Biochemist: The target is the deoxypyrimidine-specific 5' nucleotidase type C protein (NT5C) from Streptomycetaceae.

Target sequence: MTVVPLDPASPASHAVGIDFDQTLVAHDDGWQDGLIYGKPVPGAIESLHALKKVRSVFIMTARPRRFHAAVAGWLREHSGLETLVDEDPERAYWQGDCLLVTNKKLGAAVYIDDRAIRFTGDWTATLTQARHAIGLPATTAATTAGRPARTTPADLARHFPDRC

Starting minibinder: QPASPYVSKPSRSNPKVYREFLKENRRYDKKYRKLKKKYQKALRKVNKSKLSKGKKKRKARRLLRAHFRATSRLDRRFLRILLRLFRRAA

Computed backbone of the complex, before any changes:
């Protein structure tokens, strides 16, 4: 897979998506009944302002929607920026001067997320990274990698490939 | 500076207020499940109807938007409860 530069005319090029928990706010103790208990991650608020100078910004969060207003309030308090909660269930893009809190991965030029793996087109390397991130040993993948995939002539016949 | 109900109040430092918060979470979940069941039932009726695919899609979008509005009203009520509870904890 080849990485293609984002078209400047695309609606996605107008926005940056940023995760909330463990990206903008410290979340070391995990889910605590929906409370926002952490301080801003060092540098997060300054970076949020810097990004807003050059792009629209939305906050994508896995928190249930009933807590999105609390996320917006936290953002207003710590950043001073006007913040909206997404009220359009079919929204695909965000372009505006306010921050937008949403549960969707809207189109964006880039996503900032503490759990992301940057995909460079190499699924073998990406799978290894993903397995490591979830606590699986690399040796499990290595022990299965030495076996060639085998397709017999009978298997091909059953699939009825296009043989015009 | 007013105490923020969202971020700066350790509601756990007031066990009575925190217990009320947990109770309101459960009440919210019960109401949300009722709205979800209502939405799912209405959607099944559209899917079983004799309408064209295009008309089914339009009705499904209308149902989704109505469901989103109903759950948004519930979310705003929850926020007002949260603000009241955390002001008491201040």

Structural biologist: Every structure and outcome here is a computer prediction, with nothing measured in a lab.

Biochemist: What happens when binder Ser72 changes to Asp?

Structural biologist: Ser72, in helix 3, hydrogen-bonds to target Arg65. The mutation is predicted to destabilize the complex, so the starting design remains the current lead. No reliable pose emerges, leaving it unclear why an acid fares poorly beside an arginine.

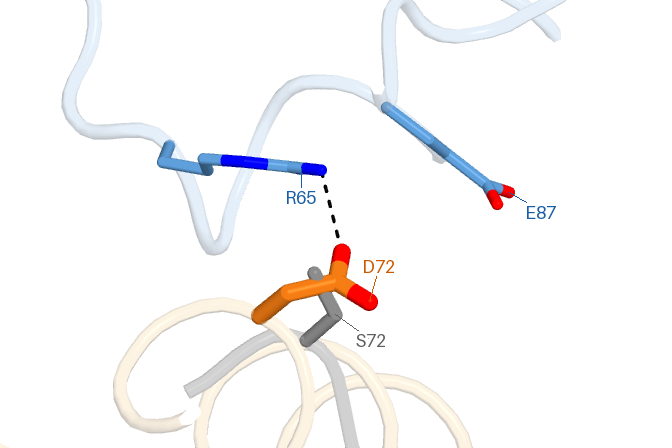
Binder Ser72 to Asp near target Arg65 and Glu87, with the old side chain gray, the new one orange and target residues blue. Each close-up shows one of several predicted models, with close polar atoms joined by dashes; some don't hold up in repeat predictions, and the text doesn't count them.

Biochemist: And binder Asp29 to Gly?

Structural biologist: Asp29, in helix 2, forms a salt bridge with target Arg66. Predicted binding is weaker, so Asp stays. The binder's placement is uncertain, but glycine removes the charge and may also loosen the helix.

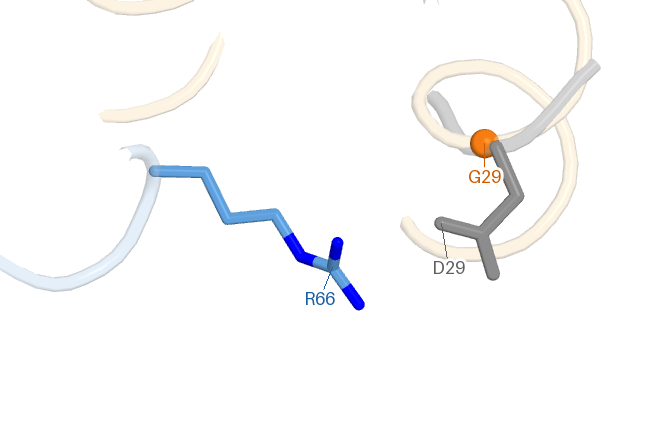
Binder Asp29 to Gly near target Arg66, laid onto the earlier pose.

Biochemist: What about binder Arg61 to Tyr?

Structural biologist: Arg61, in helix 3, lies against target Glu90 and forms a salt bridge with it. The mutation is expected to hurt and is dropped. There is no trustworthy pose, though losing the charge pair is a plausible cause.

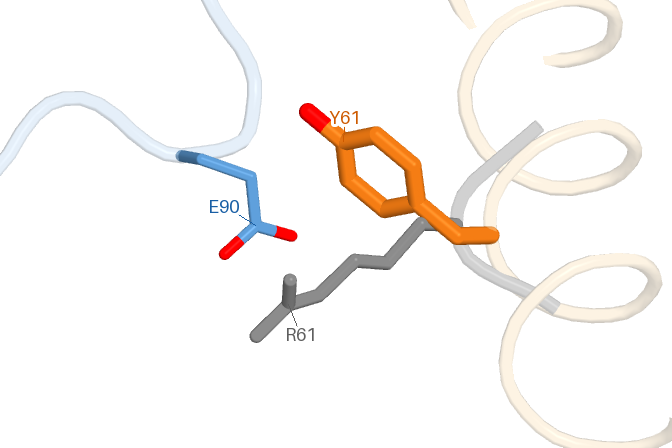
Binder Arg61 to Tyr beside target Glu90.

Biochemist: How does binder Phe68 to Trp fare?

Structural biologist: Phe68, in helix 3, rests against target Arg65, Glu87 and Pro89. This is a predicted gain, and the design becomes the current lead. Tryptophan touches the same residues, so its broader ring may simply cover that patch more fully.

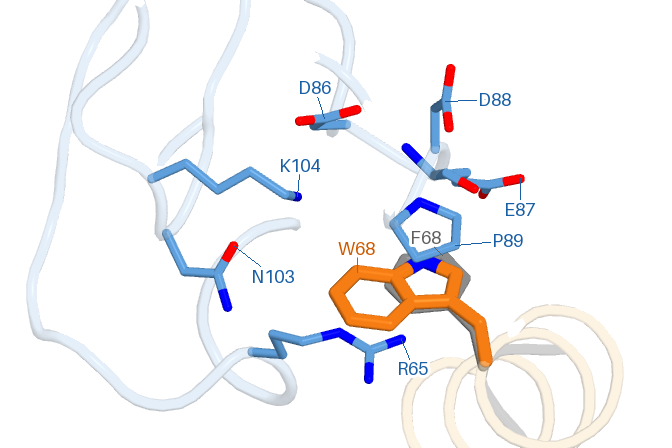
Binder Phe68 to Trp among target residues including Arg65, Glu87 and Pro89.

Biochemist: What does binder Phe21 to Ile do?

Structural biologist: Phe21, in helix 2, contacts target Asp33 and Leu35. Predicted binding is much weaker, and Phe is kept. The design has no dependable pose, but a shorter, branched side chain probably cannot fill the ring's space, despite being hydrophobic.

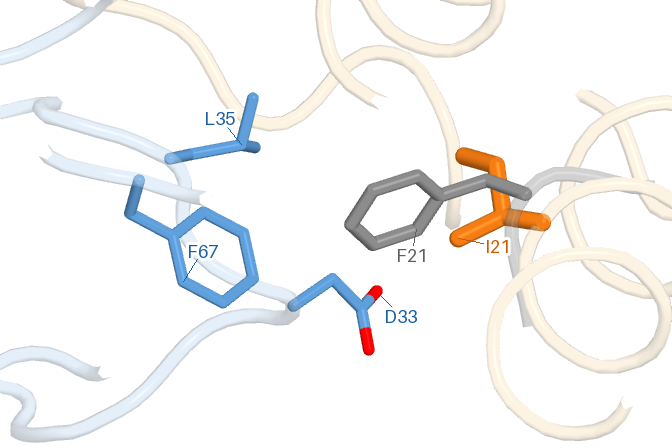
Binder Phe21 to Ile near target Asp33, Leu35 and Phe67.

Biochemist: Suppose the binder takes Tyr28 to Glu, Asp29 to Tyr and Asp75 to Gln together?

Structural biologist: In helix 2, Tyr28 leans on target Arg66 and Asp29 pairs with its charge. Asp75, in helix 3, touches that arginine and forms a salt bridge with target Arg65. The set is a large predicted loss and is discarded. No convincing pose remains. Removing both bridging acids may be responsible, but no single mutation can be blamed.

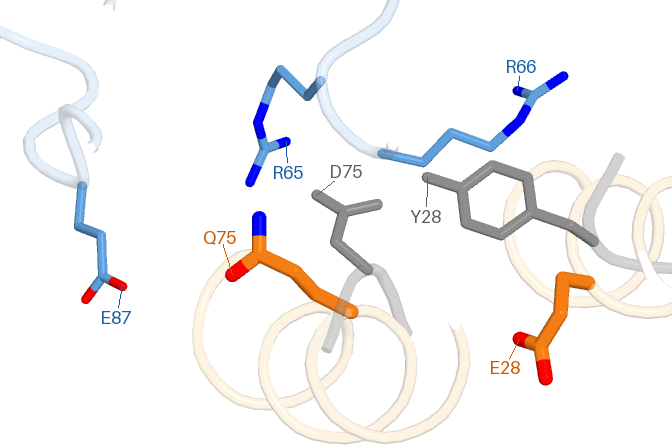
Binder Asp75 to Gln and Tyr28 to Glu near target Arg65, Arg66 and Glu87, laid onto the earlier pose.

Biochemist: And binder Tyr32 to Glu?

Structural biologist: Tyr32, in helix 2, has no lasting contact with the target. The mutation is predicted to stabilize the complex greatly and joins the current lead. Glu32 forms a salt bridge with target Arg66, and this extra charge pair likely explains the gain. Elsewhere, binder Pro10 now meets target Gln32, while binder Thr71 trades its hydrogen bond to target Arg65 for packing.

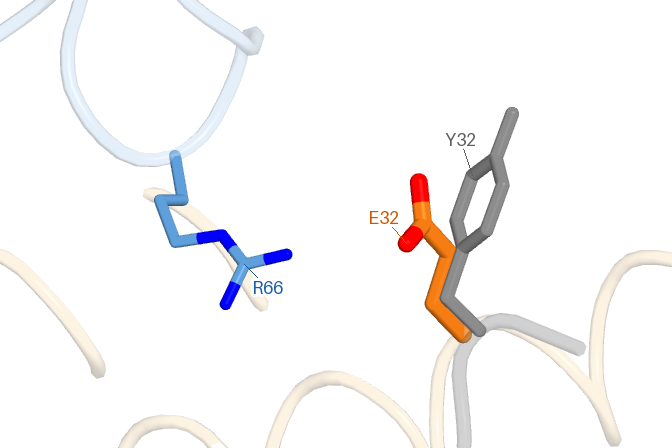
Binder Tyr32 to Glu beside target Arg66.

Biochemist: What about binder Phe78 to Asp?

Structural biologist: Phe78, in helix 3, sits against target Arg66 and Phe67. The change is predicted to impair binding, so Phe stays. Asp78 makes a salt bridge with target Arg66 but loses target Phe67, and among other shifts, binder Tyr18 lets go of target Asp33. Another charge pair apparently cannot replace the aromatic packing.

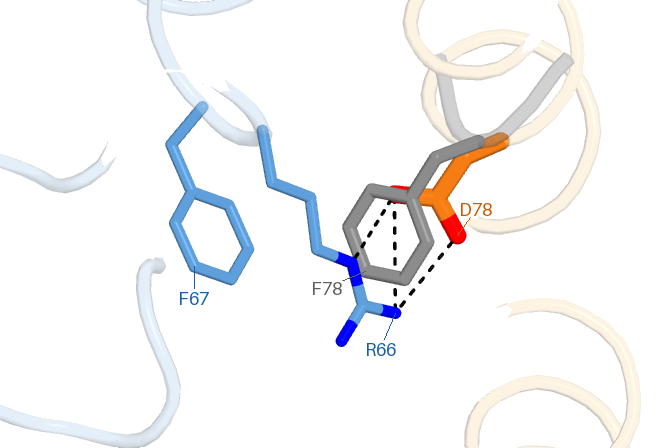
Binder Phe78 to Asp near target Arg66 and Phe67.

Biochemist: How about binder Leu64 to Phe?

Structural biologist: Leu64, in helix 3, nestles against target Pro89 and Glu90. The mutation is expected to hurt badly and is not kept. Without a reliable pose, I can only suggest that the rigid ring is too bulky beside this loop.

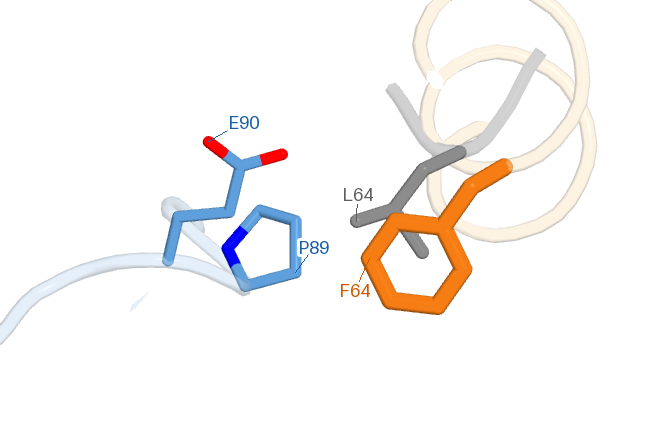
Binder Leu64 to Phe near target Pro89 and Glu90.

Biochemist: What does binder Arg61 to Tyr do with Trp68 and Glu32 in place?

Structural biologist: In the current lead, Arg61 still pairs with target Glu90. The predicted loss is large, so Arg remains. Tyrosine touches Glu90 without a salt bridge, and the binder's own Arg65 loses its bridge to that glutamate too. This suggests that the site needs positive charge as well as contact.

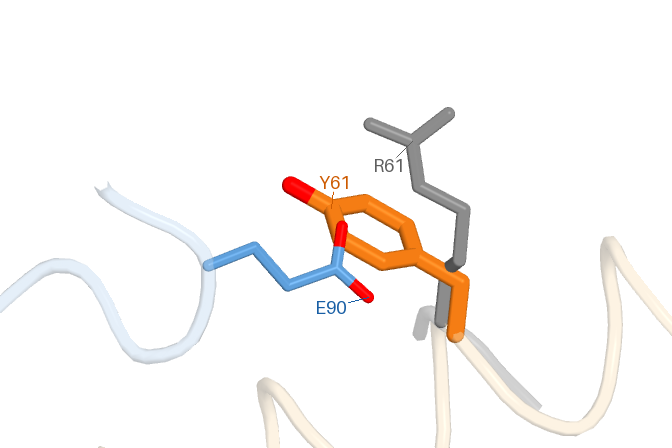
Binder Arg61 to Tyr next to target Glu90.

Biochemist: What if the binder combines Val7 to Gln, Glu32 to Trp and Trp68 to Lys?

Structural biologist: Val7, in a loop, touches target Leu35, Glu32 pairs with target Arg66, and Trp68 covers target Arg65, Glu87 and Pro89. Predicted binding is far weaker, and the current lead stands. Gln7 only grazes target Ile36, and Trp32 makes no lasting contact. Lys68 keeps target Glu87 and Pro89, hydrogen-bonding to the former's backbone, but loses target Arg65. A poorer hold on both arginines may matter, though the mutations' effects cannot be separated.

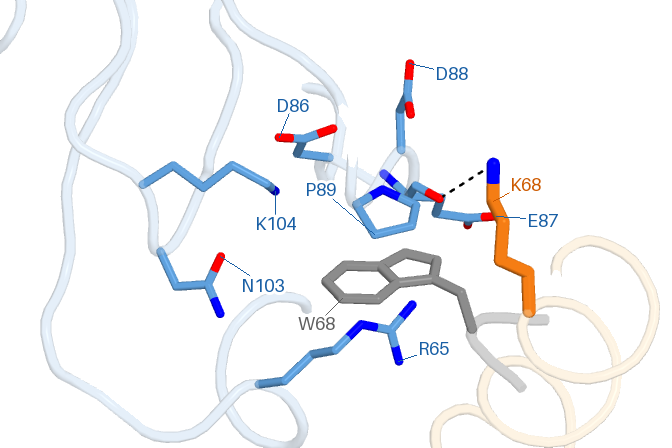
Binder Trp68 to Lys among target residues including Arg65, Glu87 and Pro89.

Biochemist: And binder Glu32 to Lys alone?

Structural biologist: That replaces an acid paired with target Arg66. It is predicted to destabilize the complex severely, so Glu is retained. The pose is unresolved, but lysine would be expected to repel the arginine that glutamate attracts.

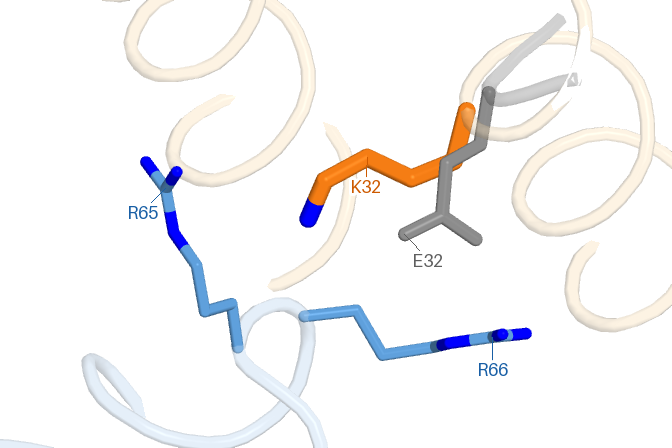
Binder Glu32 to Lys near target Arg65 and Arg66, laid onto the earlier pose.

Biochemist: What happens with binder Leu79 to His?

Structural biologist: Leu79, in helix 3, lies against Ala69 and Ala70 in a target helix. The mutation is predicted to improve binding markedly and enters the current lead. Histidine touches the same alanines, while binder Thr71 regains its hydrogen bond to target Arg65. A flat ring may suit those small side chains, but the contacts do not explain so large a gain.

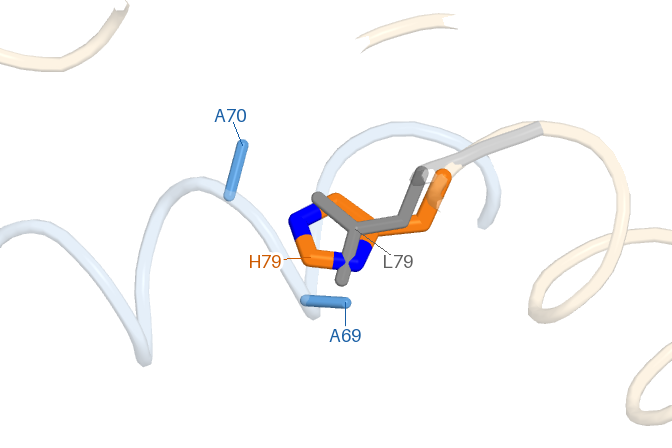
Binder Leu79 to His beside target Ala69 and Ala70.

Biochemist: How does a design with binder Phe21 to Ser, Ser72 to His and Asp75 to Phe fare?

Structural biologist: Phe21 contacts target Asp33, Leu35 and Phe67, while Ser72 and Asp75 hold target Arg65 by a hydrogen bond and a salt bridge. The combination is expected to hurt and is set aside. The binder docks differently: Ser21 hydrogen-bonds to the backbone of target Asp33, His72 bonds to target Glu77, and Phe75 meets target Gly73, Trp74 and Glu77. Losing the old anchors may permit the shift, but each mutation's share is unknown.

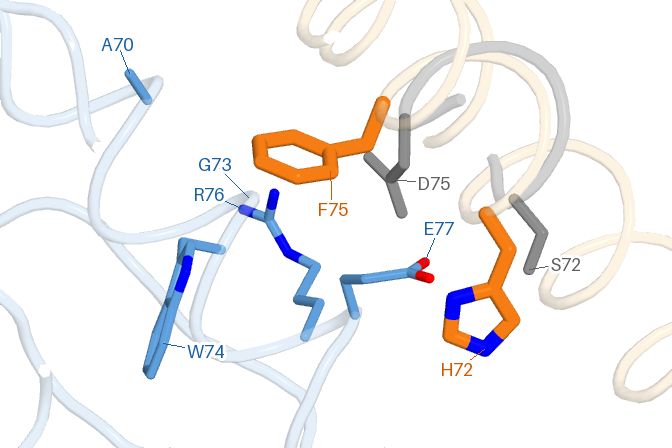
Binder Asp75 to Phe and Ser72 to His near target Gly73, Trp74 and Glu77, with the old binder laid onto the new pose.

Biochemist: What about binder Asp29 to Gln?

Structural biologist: Asp29 shares target Arg66 with binder Glu32. This is a predicted loss, so Asp stays. Glutamine only brushes the arginine, which also loses its salt bridge to binder Glu32 and a backbone hydrogen bond with binder Asn25. Asp29's charge may position the arginine for those partners, consistent with the glycine and tyrosine designs.

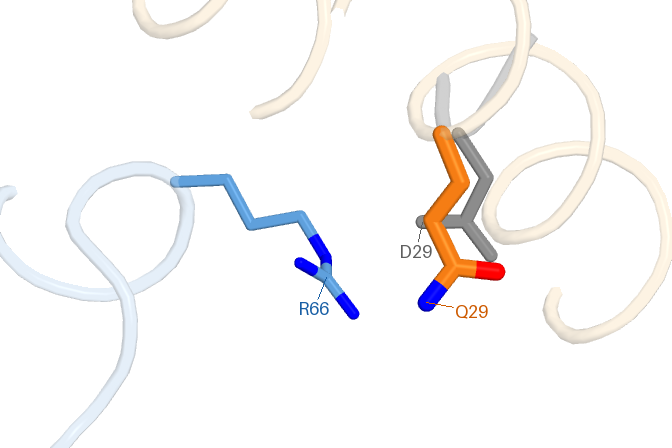
Binder Asp29 to Gln beside target Arg66.

Biochemist: And binder Val7 to Asp, Ser11 to Ile and Phe21 to Trp together?

Structural biologist: Val7 now just skims target Ile36 and Tyr37. Ser11, in helix 1, has no steady partner, and Phe21 touches target Asp33, Leu35 and Phe67. The set is expected to help, and this design becomes the current lead. Asp7 stays peripheral, Ile11 reaches target Leu35, and Trp21 keeps target Leu35 and Phe67 while hydrogen-bonding to the backbone of target Asp33. Binder Ser8 gains contact with target Leu35 and a backbone-to-backbone hydrogen bond with target Ile36, although binder Pro10 and Phe86 leave that leucine. A closer fit to this loop is plausible, but no one mutation can take the credit.

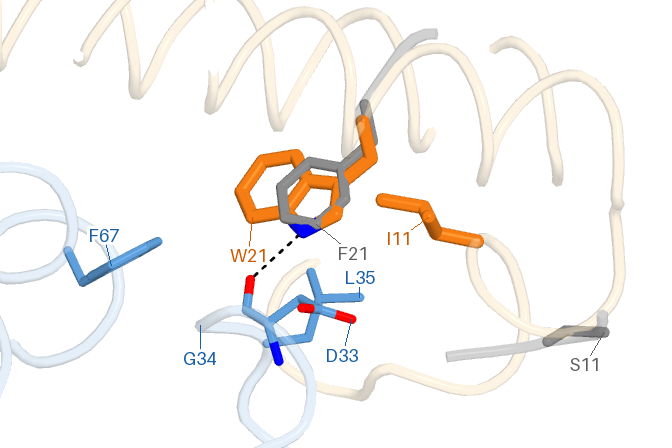
Binder Phe21 to Trp and Ser11 to Ile near target Asp33, Gly34, Leu35 and Phe67.

Biochemist: What does binder Ser8 to Val do?

Structural biologist: Besides those contacts with target Leu35 and Ile36, Ser8 in helix 1 hydrogen-bonds to target Gln32. The mutation is predicted to impair binding, so Ser stays. Valine keeps the backbone bond and touches target Leu35, Ile36 and Tyr37, but loses the bond to target Gln32. The hydroxyl seems worth more than the added packing.

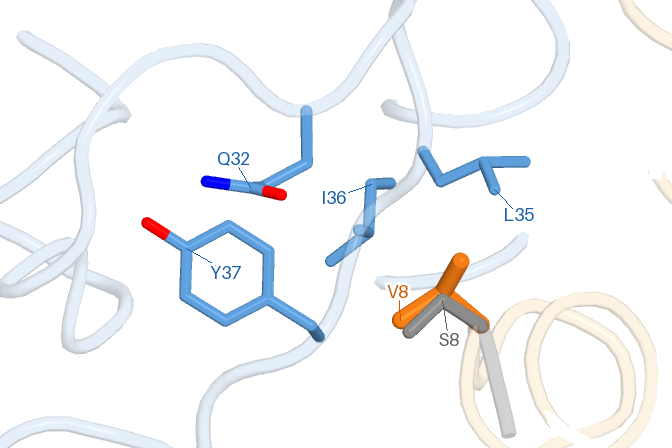
Binder Ser8 to Val near target Gln32, Leu35, Ile36 and Tyr37.

Biochemist: Which design comes out best overall?

Structural biologist: The binder carrying Val7 to Asp, Ser11 to Ile, Phe21 to Trp, Tyr32 to Glu, Phe68 to Trp and Leu79 to His. Its predicted binding is far stronger than the starting design's, and its interface is modelled with confidence.

Final sequence: QPASPYDSKPIRSNPKVYREWLKENRRYDKKERKLKKKYQKALRKVNKSKLSKGKKKRKARRLLRAHWRATSRLDRRFHRILLRLFRRAA

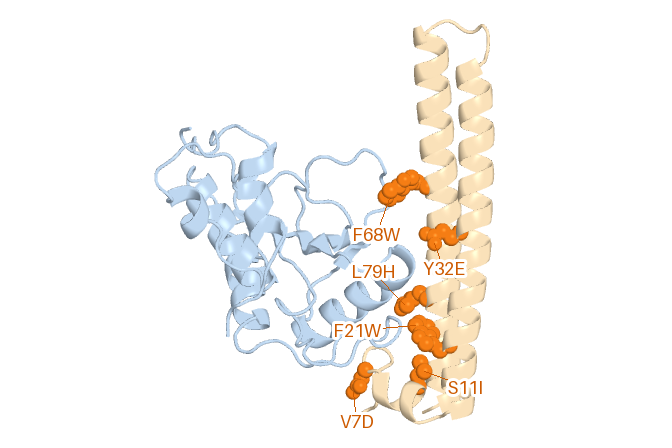
The whole final complex, with the target pale blue, the binder pale orange and side chains that differ from the start as orange spheres.

Biochemist: So what does this target want from a binder?

Structural biologist: The predictions favor well-placed charges: binder Asp29 and Glu32 for target Arg66, binder Asp75 with a neutral Ser72 for target Arg65, and binder Arg61 for target Glu90.

Around these, they favor fitted packing: binder Trp68 and Leu64 against target Pro89, binder Phe78 against target Arg66 and Phe67, and binder His79 over target Ala69 and Ala70. The target loop from Gln32 to Ile36 appears to suit a hydroxyl at binder position 8 and an aromatic ring at 21, with Trp21 and Ile11 supported only as part of a set.

They disfavor removing or reversing the paired charges, putting Asp at binder position 72 or 78 merely because an arginine is near, enlarging Leu64 to Phe, or giving up the ring at 21.